Scientist: How does a nanobody grip a site where exposed aromatic rings and glycine-containing loops lie beside a helix studded with charges? That is the problem posed by NrdH-redoxin from Candidatus Saccharibacteria.

The target sequence is: MSEDNTANHQDAKVTVYSTSWCAFCHTEMEWLKKLGIDFVAKDIEADPSAKEELLSKNGGNFQGVPVTDVCGEVILGFDRPKLQDALKKNGLMSE

The starting nanobody is: QVQLQESGGGLVQPGGSLRLSCAASGFTVRSAFMSWVRQAPGEGREWVSSIAADSDDTYYADSVKGRFTIARDNVKNTLYLLMDSLKSDDTAVYYCARLDEVDEFPISVYWGQGTQVTVSS

Predicted structure:
């Protein structure tokens, strides 16, 4: 119950690291909305703690946005096949 | 060698329509992930719309859904933004952008010079 997967919960299963102008980031988020996937967006320019969080998940190696964390699996870029696979493996998207 | 040239901006009354064009050279628009981004004076950049390389997938910011249409003409190698039902909040410089592949980090963004859209009563 407590760790189930809502966009407003601290334990959100999908997090998208972005900036306000990043076209790939916003395209990914709109794609996730079309799929009905709940996610939390974190703006790494507006929130320095979000950038530190991203670095901790990517081994201290920042190479850009979007970066998407699907239940601990970190996906670089708007890679729809990898995102879909991760969502399906974690029961967030049906086959 | 990548060049983007926007045109079609102008002064329009609220409720009016405009079509922006972005002529591209140095690459094929069909094979690129293309976007429109706008910037009002004294404000940050705001993503408006994107079209994927396969041209069937289009995406819009909530602020423009149902009013704007992104399209490309692969024969003319040109990206379009068709804007209907314009509001004063749409006043901005509009930029055409090409984004490189996401699996090549860091992502490079090529920008045009921009075209001014002014919506005023």
């Amino acid at each position: 119950m407590s760790e189930d997967n809502t966009a407003n919960h601290q334990d959100a299963k999908v997090t998208v690291y972005s900036t306000s102008w990043c076209a790939f980031c916003h395209t990914e988020m709109e794609w996730l909305k079309k799929l009905g996937i709940d996610f939390v967006a974190k703006d790494i320019e507006a929130d320095p703690s979000a950038k530190e969080e991203l670095l901790s998940k990517n081994g201290g190696n920042f190479q850009g946005v979007p970066v998407t964390d699907v239940c601990g699996e970190v996906i670089l870029g708007f890679d729809r096949p990898k995102l879909q696979d991760a969502l399906k493996k974690n029961g967030l998207m049906s086959e | 060698q990548v060049q983007l040239q926007e045109s079609g901006g102008g002064l329009v009354q609220p409720g009016g329509s405009l079509r922006l064009s972005c002529a591209a050279s140095g690459f094929t628009v069909r094979s690129a992930f293309m976007s429109w981004v706008r910037q009002a004076p004294g404000e940050g950049r705001e993503w408006v719309s994107s079209i994927a390389a396969d041209s069937d997938d289009t995406y819009y910011a909530d602020s423009v859904k149902g009013r704007f249409t992104i399209a490309r003409d692969n024969v003319k190698n040109t990206l379009y933004l068709l804007m209907d039902s314009l509001k004063s909040d749409d006043t901005a410089v509009y930029y055409c952008a090409r984004l490189d592949e996401v699996d090549e980090f860091p992502i490079s963004v090529y920008w045009g010079q921009g075209t001014q859209v002014t919506v005023s009563s």

Colleague: It has to bury nonpolar surface without stranding polar groups. All structures and binding effects here are computed, and none of these nanobodies has been made or assayed. Numbering runs sequentially along each chain, not by an antibody scheme. Each mutant is compared with the parent sequence, the best design up to that point.

Scientist: What happens with Leu99 to Trp and Glu101 to Ser, in the binder's CDR3?

Colleague: The pair is predicted to improve binding, and both edits enter the parent sequence. Leu99 touches target Ala23 and Phe24, while the larger Trp also reaches Trp21 and Cys22. Ser101 rests against target Phe24, and binder Arg45 and Trp47 gain backbone hydrogen bonds with target Ser20. Broader coverage may explain the gain, though neither edit is isolated.

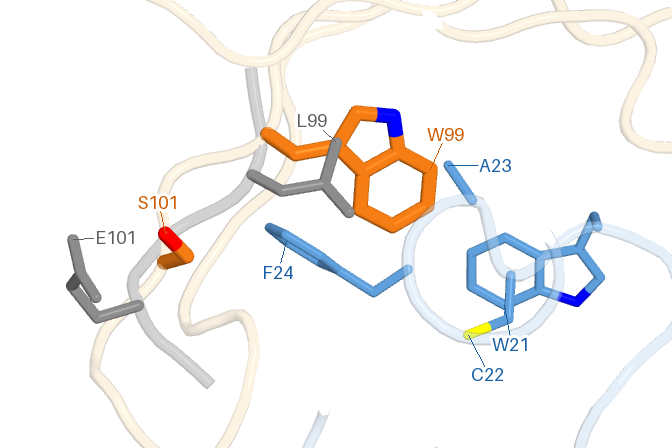
Leu99 to Trp and Glu101 to Ser beside target Trp21 through Phe24, with old side chains gray, new ones orange and target residues blue. In every panel, a dashed line is a polar contact in that particular model; some don't hold up in repeat predictions, and the text doesn't count them.

Scientist: And Ser50 to Tyr in CDR2, with Phe105 to Met in CDR3?

Colleague: This mutant is expected to be a much weaker binder. In the parent sequence, Ser50 hydrogen-bonds to target Thr27, and Phe105 covers target Gly64, Val65, Leu76 and Gly77. The mutant cannot be placed reliably, so its own contacts are unknown.

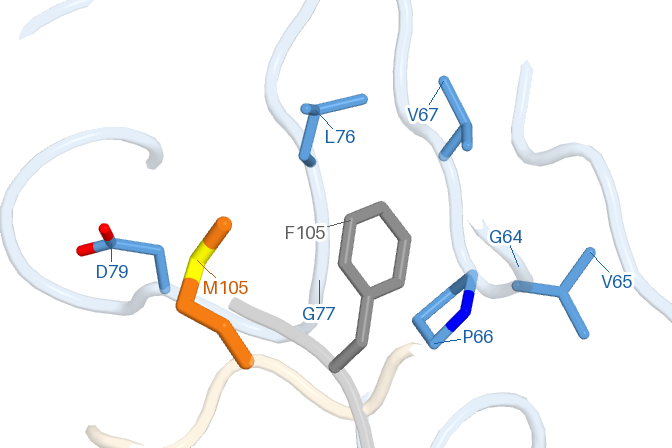
Phe105 to Met near target Gly64, Val65, Leu76 and Gly77.

Scientist: What about Phe33 to Ile, in CDR1?

Colleague: That is predicted to impair binding severely. Phe33 lies across target Ala23, Phe24 and Thr27, and with Ile no dependable arrangement emerges. I infer that hydrophobicity alone cannot replace the broad, flat ring.

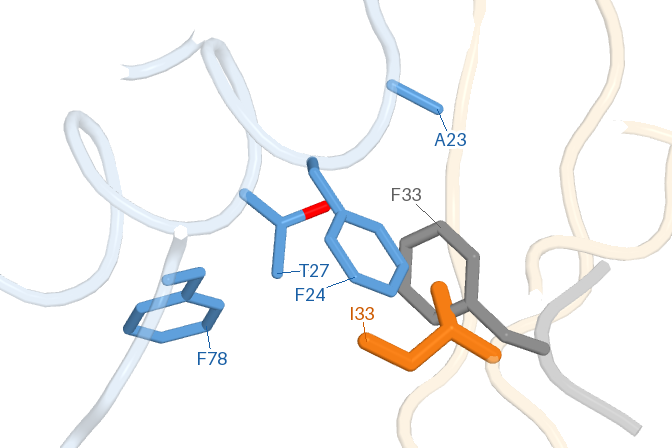
Phe33 to Ile near target Ala23, Phe24 and Thr27.

Scientist: Suppose Phe33 to Asn comes with Tyr59 to His, in CDR2?

Colleague: Together they are expected to hurt badly. Both original rings lean on one target helix, with Tyr59 spanning its Thr27, Glu30, Trp31 and Lys34. Smaller polar replacements probably cover less of it, but the mutant's placement is uncertain.

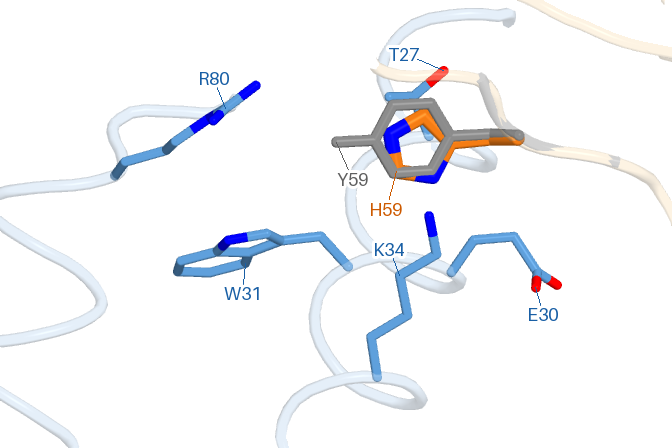
Tyr59 to His, overlaid on the parent's pose, near target Thr27, Glu30, Trp31 and Lys34.

Scientist: How do Ser101 to Glu and Glu104 to His fare in CDR3?

Colleague: They are predicted to improve binding greatly, and both are carried forward. Glu104 only grazes target Leu76 and Gly77, whereas His104 settles against Phe78 and Asp79, with a backbone-to-backbone hydrogen bond to Phe78. Binder Pro106 gains contact with target Pro66, and position 101, now Glu again, stays on target Phe24. Removing a negative charge near Asp79 may let the loop approach, although the edits share the credit.

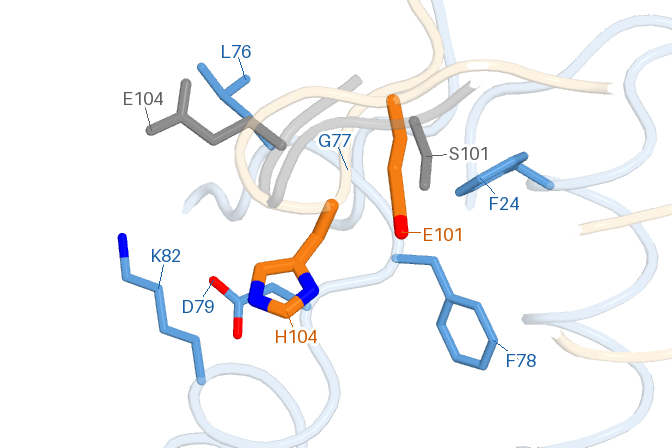
Glu104 to His and Ser101 to Glu near target Phe24, Phe78 and Asp79.

Scientist: What does Glu101 to Leu do?

Colleague: A much weaker binder is expected. Leu still touches target Phe24, but binder Trp99 loses that ring and Pro106 loses target Pro66. A greasy residue might seem to suit an aromatic neighbor, yet here it apparently disturbs the seating of CDR3.

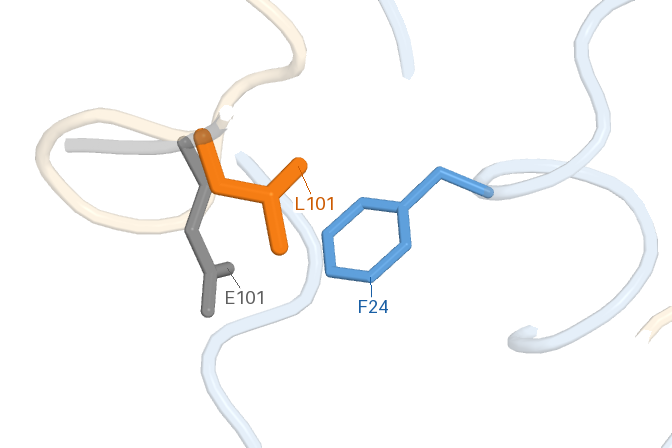
Glu101 to Leu beside target Phe24.

Scientist: And Phe33 to Asn by itself?

Colleague: Alone, it is predicted to impair binding sharply. Where Phe covers target Ala23, Phe24 and Thr27, Asn merely brushes Phe24. A short amide seems a poor match for this largely nonpolar patch.

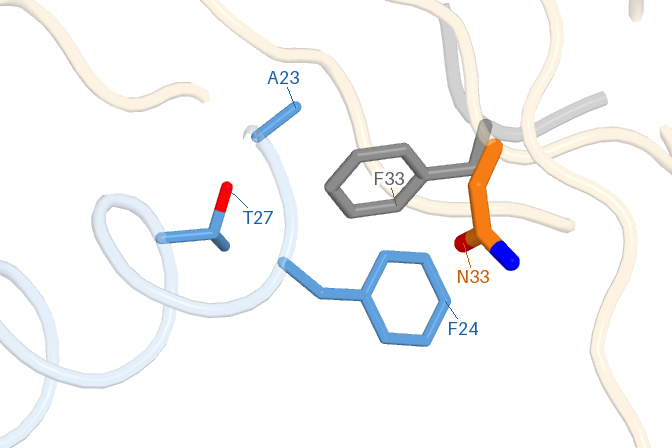
Phe33 to Asn near target Ala23, Phe24 and Thr27.

Scientist: What about Ser35 to Ile, also in CDR1?

Colleague: It is expected to hurt considerably. Ile does press against target Ala23, which Ser hardly reaches. However, binder Arg45 and Trp47 lose their hydrogen bonds with target Ser20, and Trp47 leaves target Trp21. The added bulk may prop the framework away, so one new contact costs others.

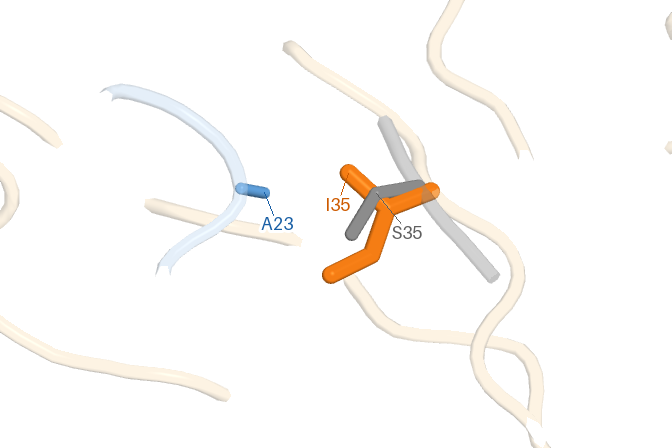
Ser35 to Ile beside target Ala23.

Scientist: Take Ser50 to Gln with Thr58 to Asn, both in CDR2.

Colleague: That mutant is expected to be a far weaker binder. The Ser50 hydrogen bond to target Thr27 disappears, as does the backbone hydrogen bond between Thr58 and target Lys34, and the replacements only skim the surface. Binder Trp99 and Pro106 also lose contacts, although His104 gains a hydrogen bond to target Asp79. Staying polar is apparently insufficient, since hydrogen bonds depend on distance and direction.

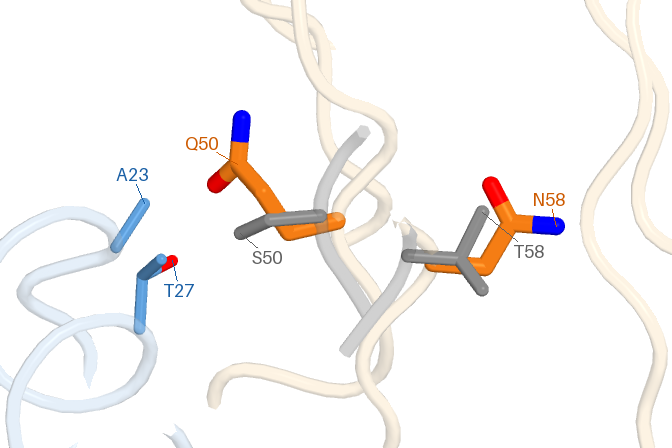
Ser50 to Gln and Thr58 to Asn, with target Ala23 and Thr27.

Scientist: How about Tyr59 to Lys?

Colleague: It is predicted to impair binding heavily. In this parent sequence, Tyr59 both lies along the target helix and hydrogen-bonds to target Arg80. Lys could in principle pair with target Glu30, but no trustworthy pose appears. A flexible cation presumably replaces neither the ring nor the hydroxyl.

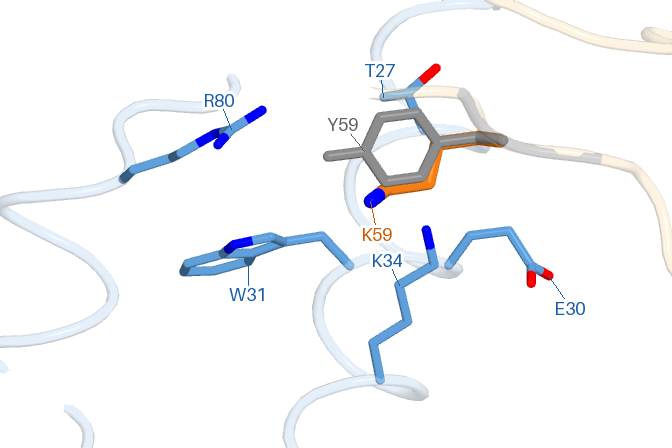
Tyr59 to Lys, overlaid on the parent's pose, near target Glu30, Trp31, Lys34 and Arg80.

Scientist: And Asp57 to His with Tyr59 to Asn, in the same loop?

Colleague: These are expected to hurt a great deal. Asp57's salt bridge to target Arg80 goes, leaving His in glancing contact with target Lys34, and Asn59 retains only target Glu30. Binder Ser50 and Thr58 lose their hydrogen bonds too, suggesting that CDR2 loosens as a whole.

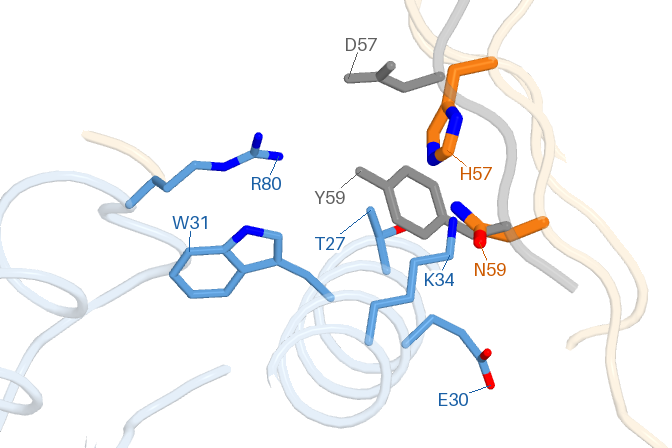
Tyr59 to Asn and Asp57 to His near target Glu30, Trp31, Lys34 and Arg80.

Scientist: What follows from Ala52 to Glu, in CDR2?

Colleague: This mutant is expected to be a stronger binder, and it becomes the parent sequence. Ala52 has no lasting contact with the target, whereas Glu forms a salt bridge with target Arg80. The longer, acidic side chain seems to add an interaction without sacrificing one.

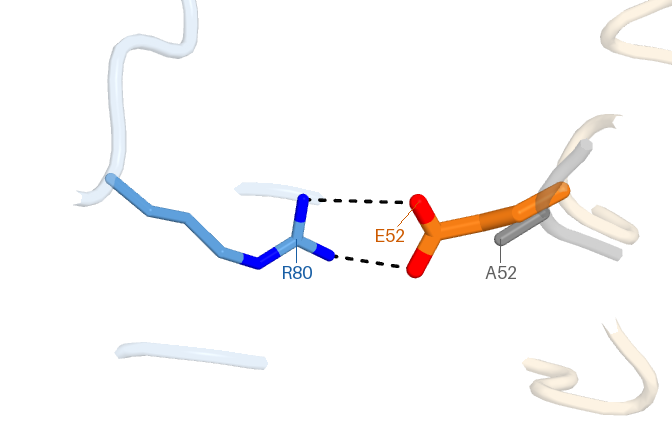
Ala52 to Glu beside target Arg80.

Scientist: In CDR3, what about Trp99 to Tyr with Phe105 to Thr?

Colleague: The combination is predicted to impair binding markedly. Tyr99 keeps target Ala23 and Phe24 but misses Trp21 and Cys22. Phe105 spans two target loops, Gln63 to Val65 and the stretch at Leu76 and Gly77, while Thr touches only Gly64. Both edits shrink the footprint, which probably explains the loss.

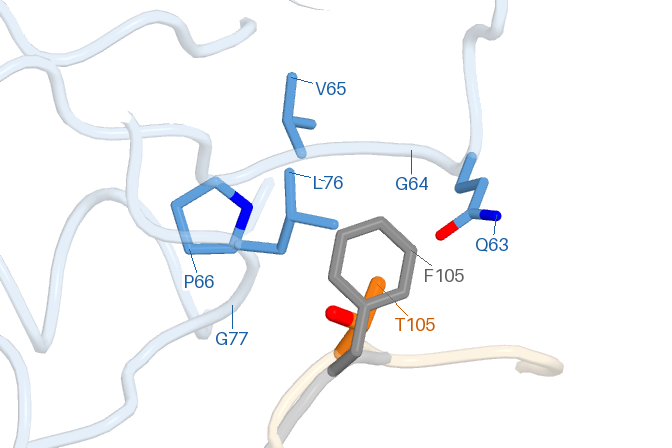
Phe105 to Thr near target Gln63, Gly64, Val65, Leu76 and Gly77.

Scientist: How does Phe33 to Asn behave with Glu52 present?

Colleague: It is again expected to hurt greatly. Asn keeps only target Phe24, binder Ser50 loses its bond to target Thr27, and Pro106 leaves target Pro66. The added salt bridge evidently does not compensate for the ring.

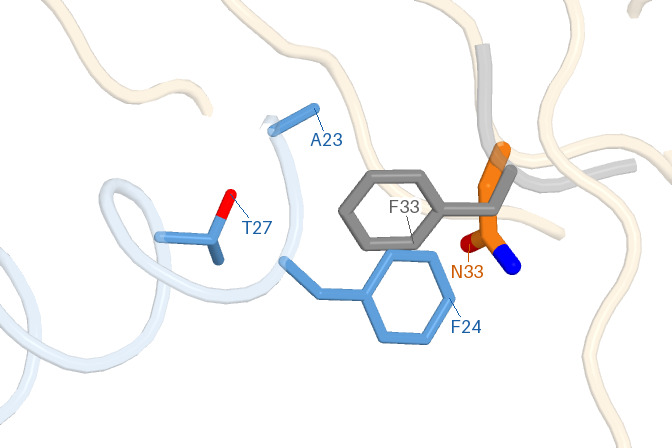
Phe33 to Asn beside target Ala23, Phe24 and Thr27.

Scientist: Consider Ser35 to Arg in CDR1 and Pro106 to Thr in CDR3.

Colleague: The result is expected to be a much weaker binder. Ser35 sits at the edge of target Ala23, and Pro106 rests on target Phe24 and Pro66. Arg might crowd the interface and Thr might relax the loop, but without a credible pose both ideas are conjecture.

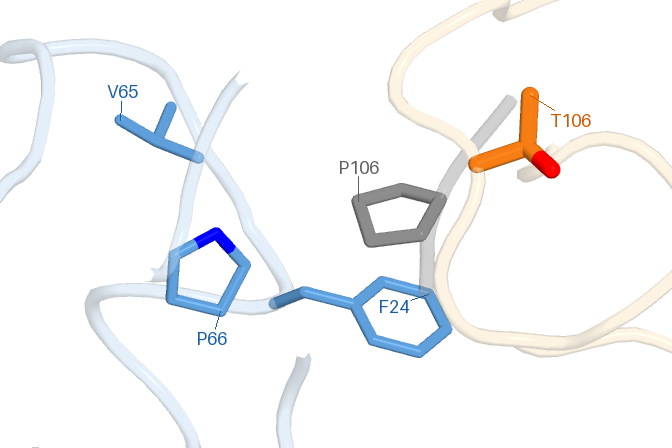
Pro106 to Thr, overlaid on the parent's pose, near target Phe24, Val65 and Pro66.

Scientist: And Phe33 to Leu with Glu101 to Gln?

Colleague: They are predicted to impair binding, though less drastically. Leu33 holds target Ala23 and Phe24 but loses Thr27. Gln101 stays on Phe24, joined by binder Ile107, while His104 loses its hold on target Phe78 and Asp79. Either edit could be responsible for that shift.

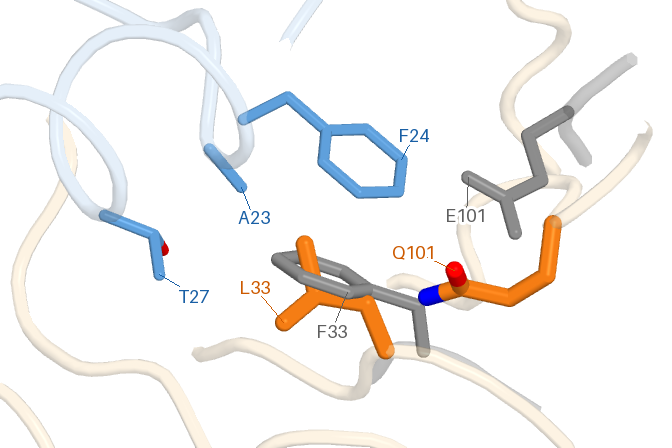
Phe33 to Leu and Glu101 to Gln near target Ala23, Phe24 and Thr27.

Scientist: What does Ser50 to Tyr do alone?

Colleague: It is expected to hurt severely. Ser hydrogen-bonds to target Thr27, and the Tyr mutant has no well-defined placement. Along with the mutant containing Gln50, this suggests there is room only for a small side chain.

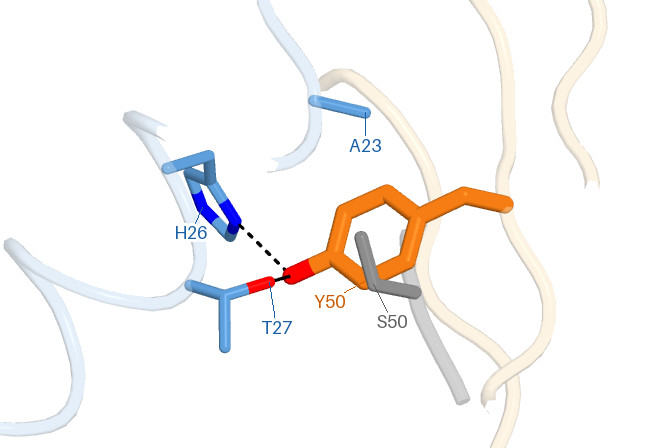
Ser50 to Tyr near target Ala23, His26 and Thr27.

Scientist: And Tyr59 to Arg with Trp99 to Leu?

Colleague: A far weaker binder is expected. The edits remove one ring from the target helix around Trp31 and another from target Trp21 through Phe24. The modelled complex is too uncertain to show what replaces those contacts.

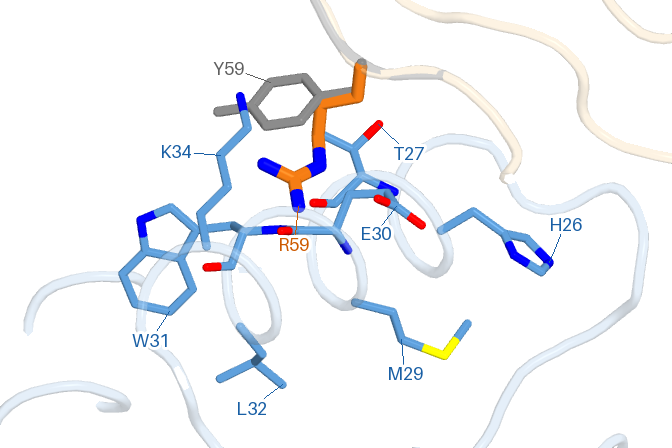
Tyr59 to Arg, overlaid on the parent's pose, near target Thr27, Glu30, Trp31 and Lys34.

Scientist: Which design ranks highest overall?

Colleague: The one carrying Ala52 to Glu, Leu99 to Trp and Glu104 to His, with Glu101 as at the start. Its interface is modelled with confidence, and it is predicted to bind far better than the starting nanobody.

Its sequence is: QVQLQESGGGLVQPGGSLRLSCAASGFTVRSAFMSWVRQAPGEGREWVSSIEADSDDTYYADSVKGRFTIARDNVKNTLYLLMDSLKSDDTAVYYCARWDEVDHFPISVYWGQGTQVTVSS

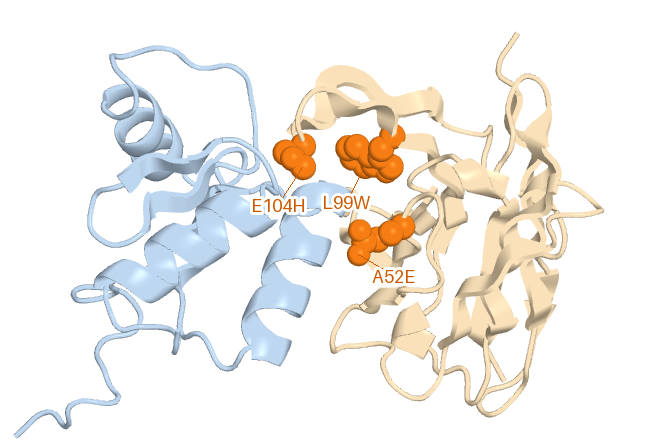
The final complex, with the target pale blue, the binder pale orange and side chains that differ from the start as orange spheres.

Scientist: So what does this target want from a binder?

Colleague: The predictions favor broad aromatic side chains: binder Phe33 and Trp99 around target Ala23 and Phe24, Tyr59 along the helix, and Phe105 across target Gly64 and Gly77. Single edits support Phe33 and Tyr59, while the case for Trp99 and Phe105 rests on paired edits. Around those rings, they favor a small hydrogen-bonding Ser50, an acid at 52 facing target Arg80, and a CDR3 with Glu101, His104 and Pro106 that reaches target Phe24, Phe78 and Pro66. Framework Arg45 and Trp47 complete the interface at target Ser20 and Trp21.

They disfavor shrinking the rings or replacing Tyr59 with a cation, adding bulk at binder positions 35 and 50, and placing Leu at 101. A new contact is expected to help most when the neighboring ones survive it.